Our starting design was a nanobody against ferrous iron transport protein A from Bacillota. Both structures and outcomes here were computed, with each edit's effect inferred from how a model rated the predicted interface, so nothing was measured.

The target sequence: MTLDLIKRGQCFKINRIDNETVRSQAIRFGIAEGEWLTCEEVVPAGPIVIRKNRQQIAMGRQLAKEISISLN

The starting nanobody: QVQLQESGGGLVQAGGSLRLSCAGSGRTSSIYFMAWFRQAPGKEREFVSSIIWGTGSTVYRDSVKGRFTIARDNAANAVYLQMNSLKPEDTAVYYCAAYINNEIGFYWGQGTQVTVSS

Numbering runs sequentially along each chain, without an antibody scheme. The nanobody's CDR3 lay along a target strand, Gly105 making a backbone hydrogen bond with target Ala58 and Phe106 covering target Val49, Gln56, Ile57 and Ala58. Ile104 sat among the target's Gln25, Ala26, Phe29, Met59 and Leu63. CDR1 and CDR2 met the target from Val43 to Pro47, while framework residues Phe37, Arg45 and Trp108 gathered around target Gln56.

## Step 1: Positions 105 and 106

Gly105Tyr/Phe106Ser, both in CDR3, brought a large predicted loss. The model could not place this variant reliably, so we can only infer that crowding the backbone pairing, removing the neighbouring ring, or both, disturbed the fit along the target strand.

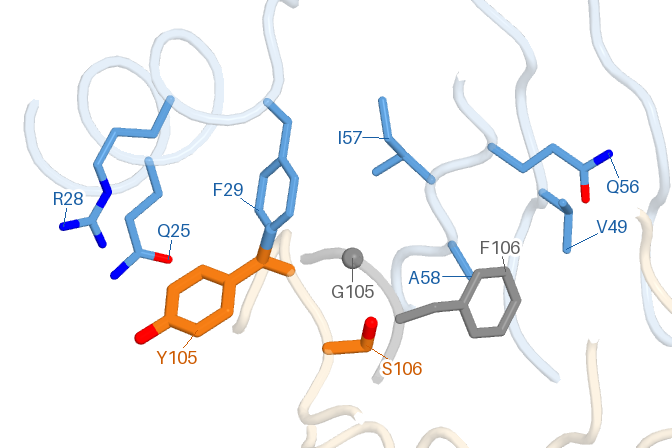
Gly105Tyr/Phe106Ser near target Phe29, Val49 and Gln56 to Ala58, with old side chains gray, new ones orange and target residues blue. Here and below, any dashes link polar atoms that lie close in one sampled model; only those that persist from model to model count as bonds in the text.

## Step 2: Positions 52 and 99

With Ile52Gln/Tyr99Phe, computed binding fell sharply. In CDR2, Gln52 gained a hydrogen bond to the backbone of target Ala45 but gave up target Val43. In CDR3, Phe99 still touched target Pro47, Ala58 and Met59, without tyrosine's hydrogen bond to target Gly60. Either change could have been responsible.

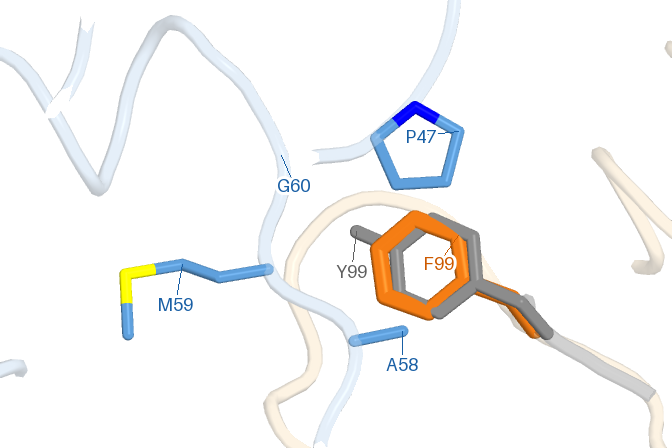
Tyr99Phe beside target Pro47, Ala58, Met59 and Gly60.

## Step 3: Positions 32, 105 and 106

Tyr32Asp/Gly105Leu/Phe106Leu came out behind in the prediction. In CDR1, Asp32 lost tyrosine's hold on target Ala45 and Gly46. Leu105 reached target Phe29 but lacked the backbone bond, and Leu106 kept only target Gln56 and Ala58, suggesting a looser grip on the strand.

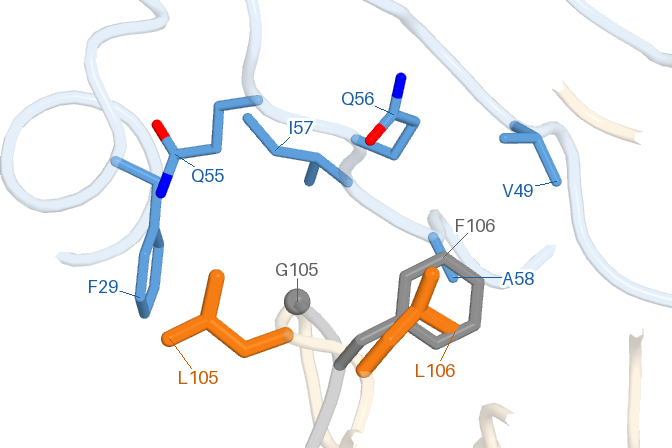
Gly105Leu/Phe106Leu with target Phe29, Val49 and Gln55 to Ala58.

## Step 4: Positions 50, 59 and 106

Ser50Asn/Val59Ser/Phe106Met was much less likely to bind, by the model. In CDR2, Asn50 and Ser59 settled against target Val43 and Pro44, respectively. But flexible Met106 retained only target Ala58 from the patch the flat ring had covered, and framework hydrogen bonds to target Glu40, Arg51 and Gln56 were lost.

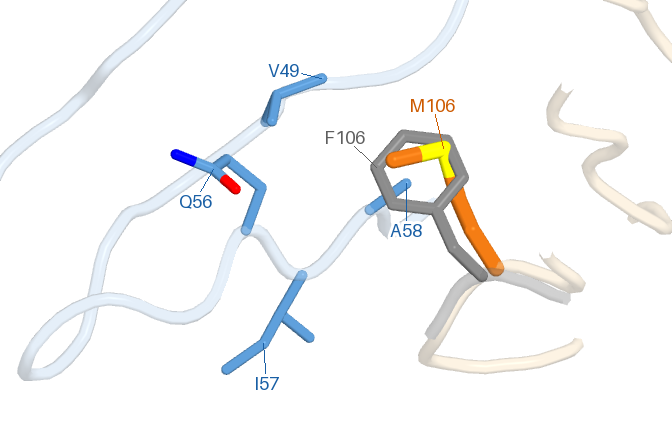
Phe106Met facing target Val49, Gln56, Ile57 and Ala58.

## Step 5: Positions 50, 104 and 105

For Ser50Tyr/Ile104Val/Gly105Phe, the predicted loss was large. Tyr50 reached target Glu41 and Val43. Val104 took over the backbone bond to target Ala58, while Phe105 occupied much of isoleucine's former site at target Gln25, Ala26 and Phe29. CDR3 had apparently slipped into a less favourable register.

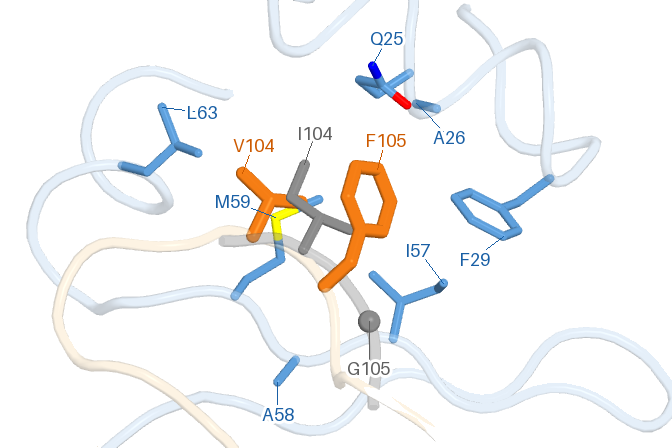
Ile104Val/Gly105Phe among target Gln25, Ala26, Phe29, Ala58, Met59 and Leu63.

## Step 6: Positions 32, 33 and 104

Tyr32Asn/Phe33Glu/Ile104Leu fell far behind in the prediction. No dependable pose emerged. A charge at 33 might suit the nonpolar target Val43 and Pro47 poorly, but the lost Tyr32 ring or the different branching of Leu104 could also have mattered.

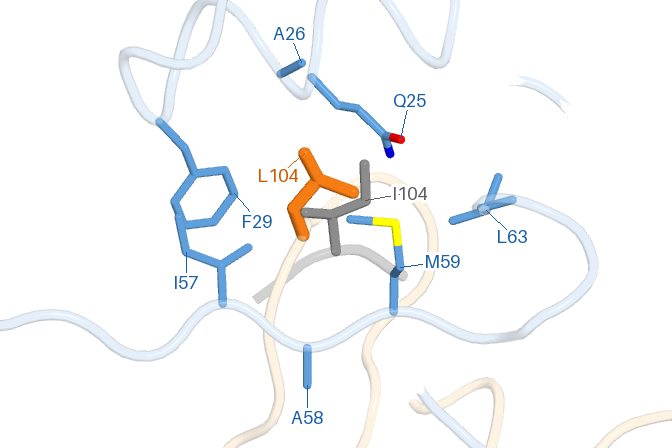
Ile104Leu with target Gln25, Ala26, Phe29, Met59 and Leu63.

## Step 7: Positions 52 and 99

Ile52Leu/Tyr99Gln gave a predicted gain and became the running best. Leu52 kept a nonpolar contact with target Val43 and traded target Ala45 for Gly46, while the binder's Val59 closed onto target Val43. Gln99 kept target Pro47 and Ala58 without the hydrogen bond to target Gly60, so that bond appeared dispensable. The contacts alone did not explain the gain.

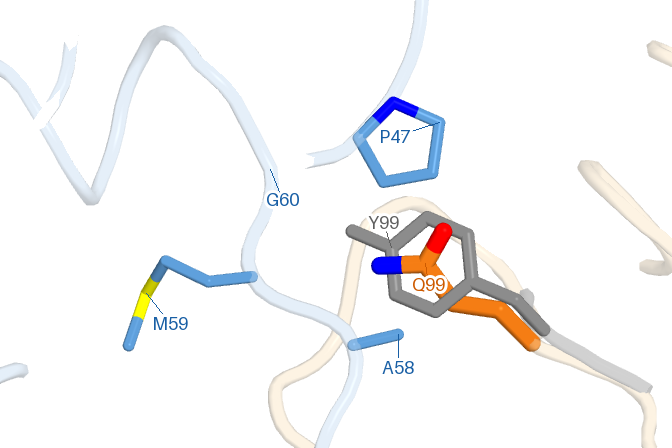
Tyr99Gln alongside target Pro47, Ala58, Met59 and Gly60.

## Step 8: Positions 52, 99 and 106

Computed binding dropped steeply with Leu52Gln/Gln99Trp/Phe106Val. Gln52 left target Val43, and Trp99, for all its bulk, reached nothing new. Small Val106 held only target Ala58, and framework Phe37 came away from target Val49 and Gln56, suggesting that this nonpolar cluster had opened.

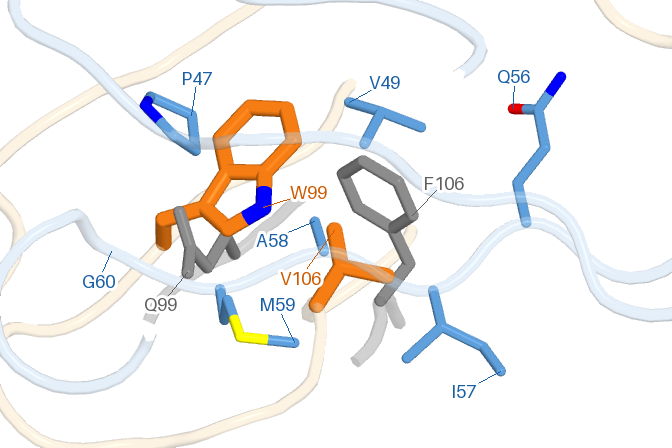
Gln99Trp/Phe106Val with target Pro47, Val49 and Gln56 to Gly60.

## Step 9: Positions 32 and 106

Tyr32Arg/Phe106Trp left the design far less likely to bind, by the model. Its placement was too uncertain to read contacts. Tryptophan may have been too large for the site at target Val49, although the charge introduced near target Ala45 to Pro47 was another candidate.

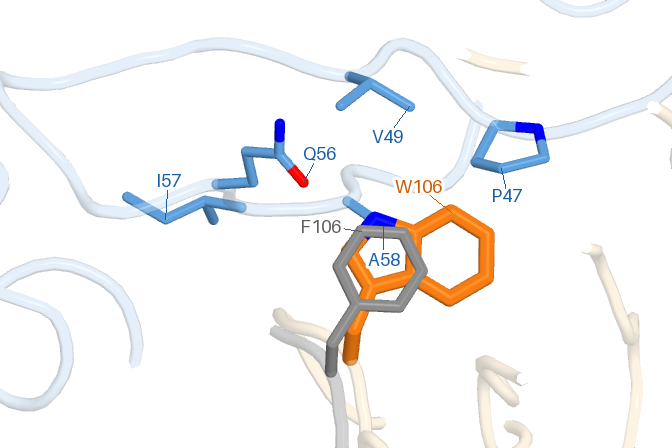
Phe106Trp near target Pro47, Val49 and Gln56 to Ala58.

## Step 10: Positions 33 and 104

A large predicted loss followed Phe33Leu/Ile104Gln. The model settled on no clear arrangement. Plausibly, a polar amide was a poor replacement for isoleucine beside target Phe29, Met59 and Leu63, though the edit at 33 could not be excluded.

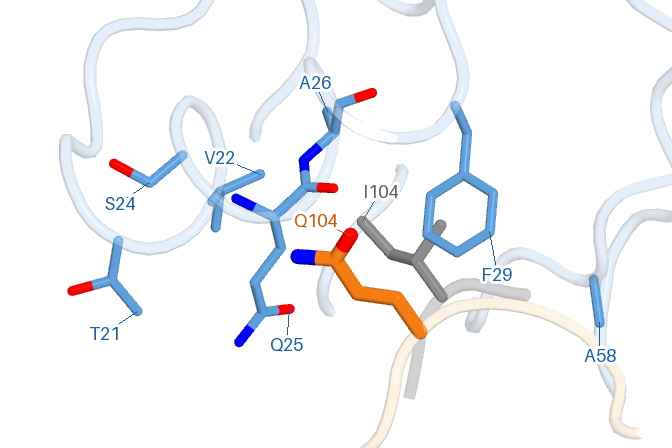
Ile104Gln laid onto the earlier design's pose, near target Val22, Gln25, Ala26 and Phe29.

## Step 11: Positions 33, 50 and 105

Phe33Thr/Ser50Phe/Gly105Arg sent computed binding a long way down. Thr33 kept target Pro47, and Phe50 took up target Val43 and Val49, perhaps displacing framework Phe37, which lost the latter. Arg105 leaned on target Phe29 without glycine's backbone bond.

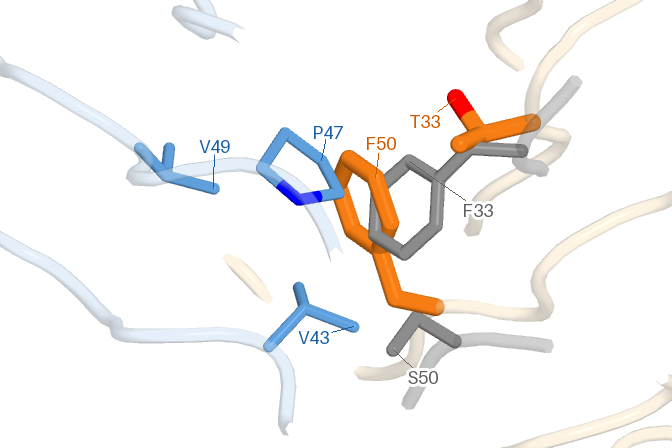
Phe33Thr/Ser50Phe with target Val43, Pro47 and Val49.

## Step 12: Positions 52 and 104

Leu52Asn/Ile104Ala finished far behind in the prediction. There was no trustworthy pose to inspect, but both edits removed nonpolar surface, from beside target Val43 and from the pocket at target Phe29, which probably contributed.

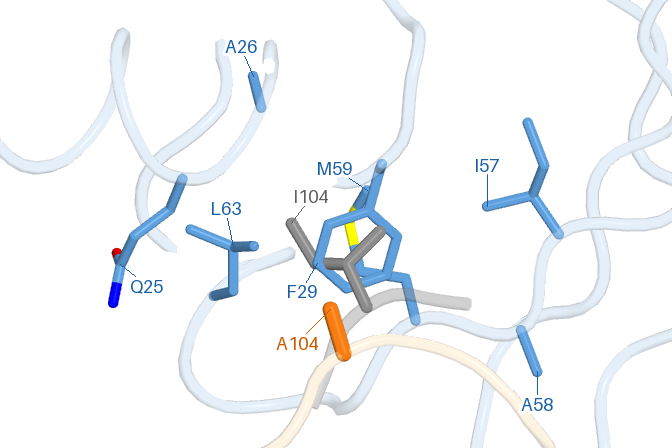
Ile104Ala amid target Gln25, Ala26, Phe29, Met59 and Leu63.

## Step 13: Positions 33, 99 and 102

Phe33Ala/Gln99His/Asn102Asp was more likely to bind, by the model, and was carried forward. Ala33 gave up target Val43 but kept Pro47, while His99 added target Met59 to glutamine's contacts. Asp102 only grazed the target. The binder's Tyr32 now rested on target Gly46 and Pro47, and Leu52 reached target Ala45, so removing the ring at 33 may have let its neighbours approach.

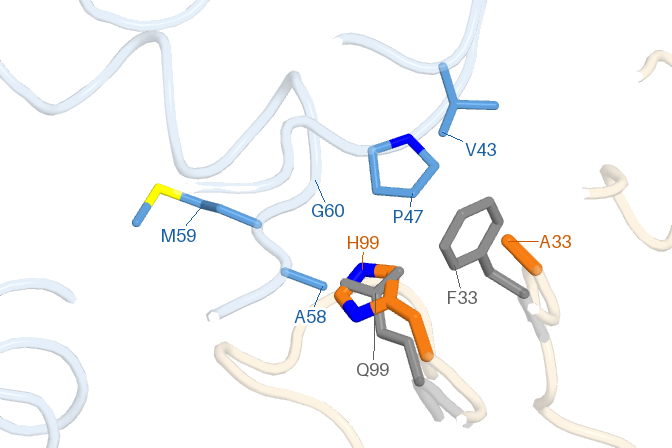
Phe33Ala/Gln99His with target Val43, Pro47 and Ala58 to Gly60.

## Step 14: Positions 53 and 57

Computed binding went up with Trp53Leu/Ser57Ile, making this the running best. Neither residue at 53 held a lasting contact. Where serine had only brushed target Pro44, Ile57 lay against its nonpolar ring, a plausible source of the gain, although the two CDR2 edits were never separated.

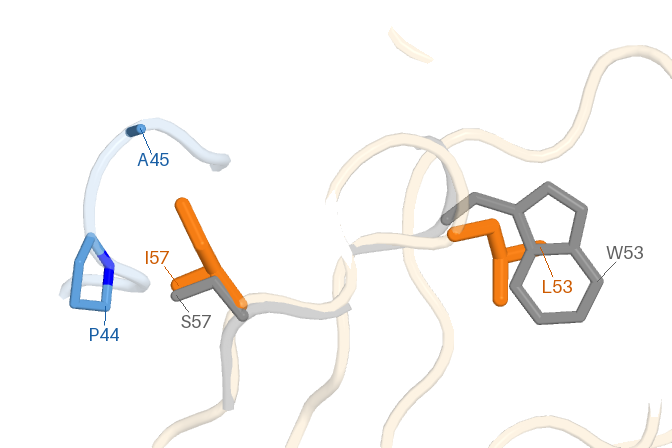
Trp53Leu/Ser57Ile near target Pro44 and Ala45.

## Step 15: Positions 103 and 106

Glu103Ser/Phe106His produced a large predicted loss. The model could not dock it with confidence. Glu103 had hardly met the target, so suspicion fell more on the smaller, polar ring at 106, which may have suited target Val49 and Ala58 poorly.

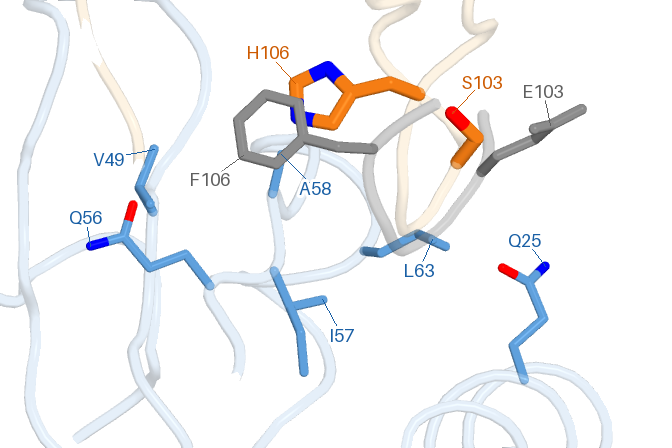
Glu103Ser/Phe106His with target Gln25, Val49, Gln56 to Ala58 and Leu63.

## Step 16: Positions 32, 104 and 105

With Tyr32Gly/Ile104Trp/Gly105Arg, the design came out far behind in the prediction. Gly32 lost tyrosine's contacts. Trp104 spread further, to target Val22, Ile31 and Ile67, and took over the backbone bond to target Ala58, while Arg105 turned to target Phe29. The wider coverage did not rescue the design, perhaps because CDR3 had shifted again.

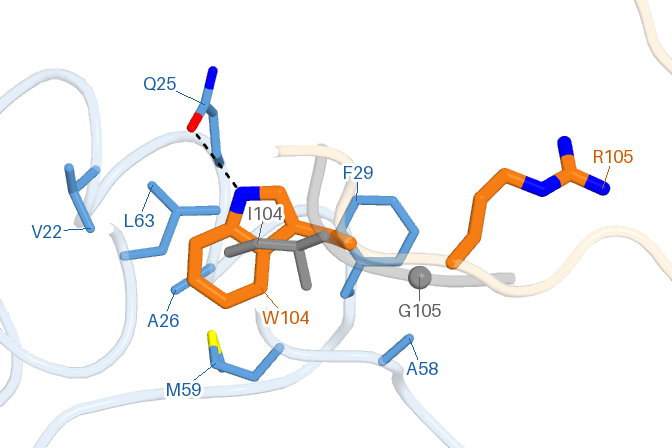
Ile104Trp/Gly105Arg among target Val22, Gln25, Ala26, Phe29, Ala58, Met59 and Leu63.

## Step 17: Positions 101 and 102

Asn101His/Asp102Ser left computed binding about unchanged and was not kept. Old and new residues alike only skimmed the target, near its Gly60, Gln25 and Leu63, consistent with a tolerant stretch of CDR3.

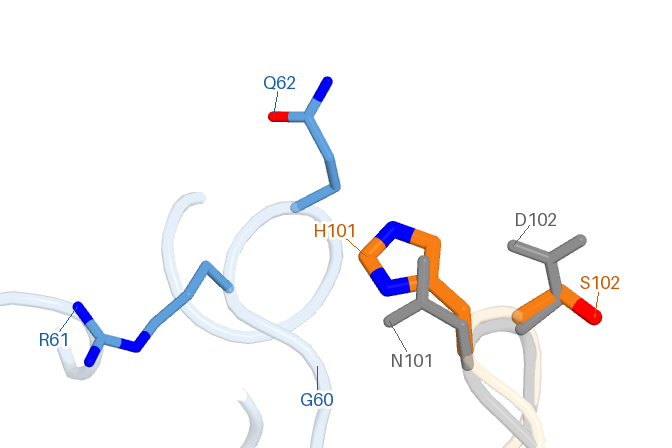
Asn101His/Asp102Ser near target Gly60, Arg61 and Gln62.

## What this target wants

The best design overall came from step 14, carrying Phe33Ala/Ile52Leu/Trp53Leu/Ser57Ile/Tyr99His/Asn102Asp. It had a confidently modelled interface and a large predicted gain over the start.

Its sequence: QVQLQESGGGLVQAGGSLRLSCAGSGRTSSIYAMAWFRQAPGKEREFVSSILLGTGITVYRDSVKGRFTIARDNAANAVYLQMNSLKPEDTAVYYCAAHINDEIGFYWGQGTQVTVSS

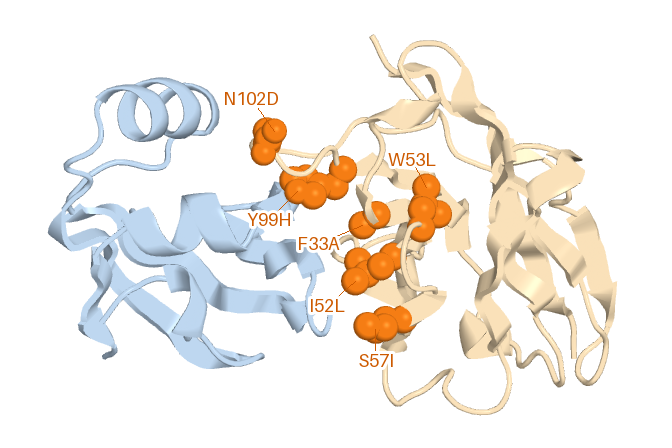
The final complex, with the target pale blue, the binder pale orange and side chains that differ from the start as orange spheres.

Because edits always came in groups, preferences at individual positions remain inferences. The predictions favoured keeping the binder's CDR3 core: Ile104 in the pocket by target Phe29, Gly105 paired with target Ala58, and Phe106 over target Val49 and the strand from Gln56. Every variant that altered any of these fell behind.

Around target Val43 to Pro47, they favoured Tyr32 with its hydrogen bond to target Ala45, a small alanine at 33, and aliphatic side chains at 52 and 57, with a compact histidine at 99 reaching target Met59. The framework completed the modelled interface: Phe37, Arg45 and Trp108 at target Gln56, Phe47 at target Glu40 and Glu41, and salt bridges from Glu44 and Asp62 to target Arg51 and Arg8, respectively.

The predictions disfavoured designs with an amide at 52, a larger residue replacing Ser50, or any side chain at 105, even when these made new contacts. They favoured preserving the strand pairing and fitting the CDR1 and CDR2 loops closely around target Pro44 and Pro47.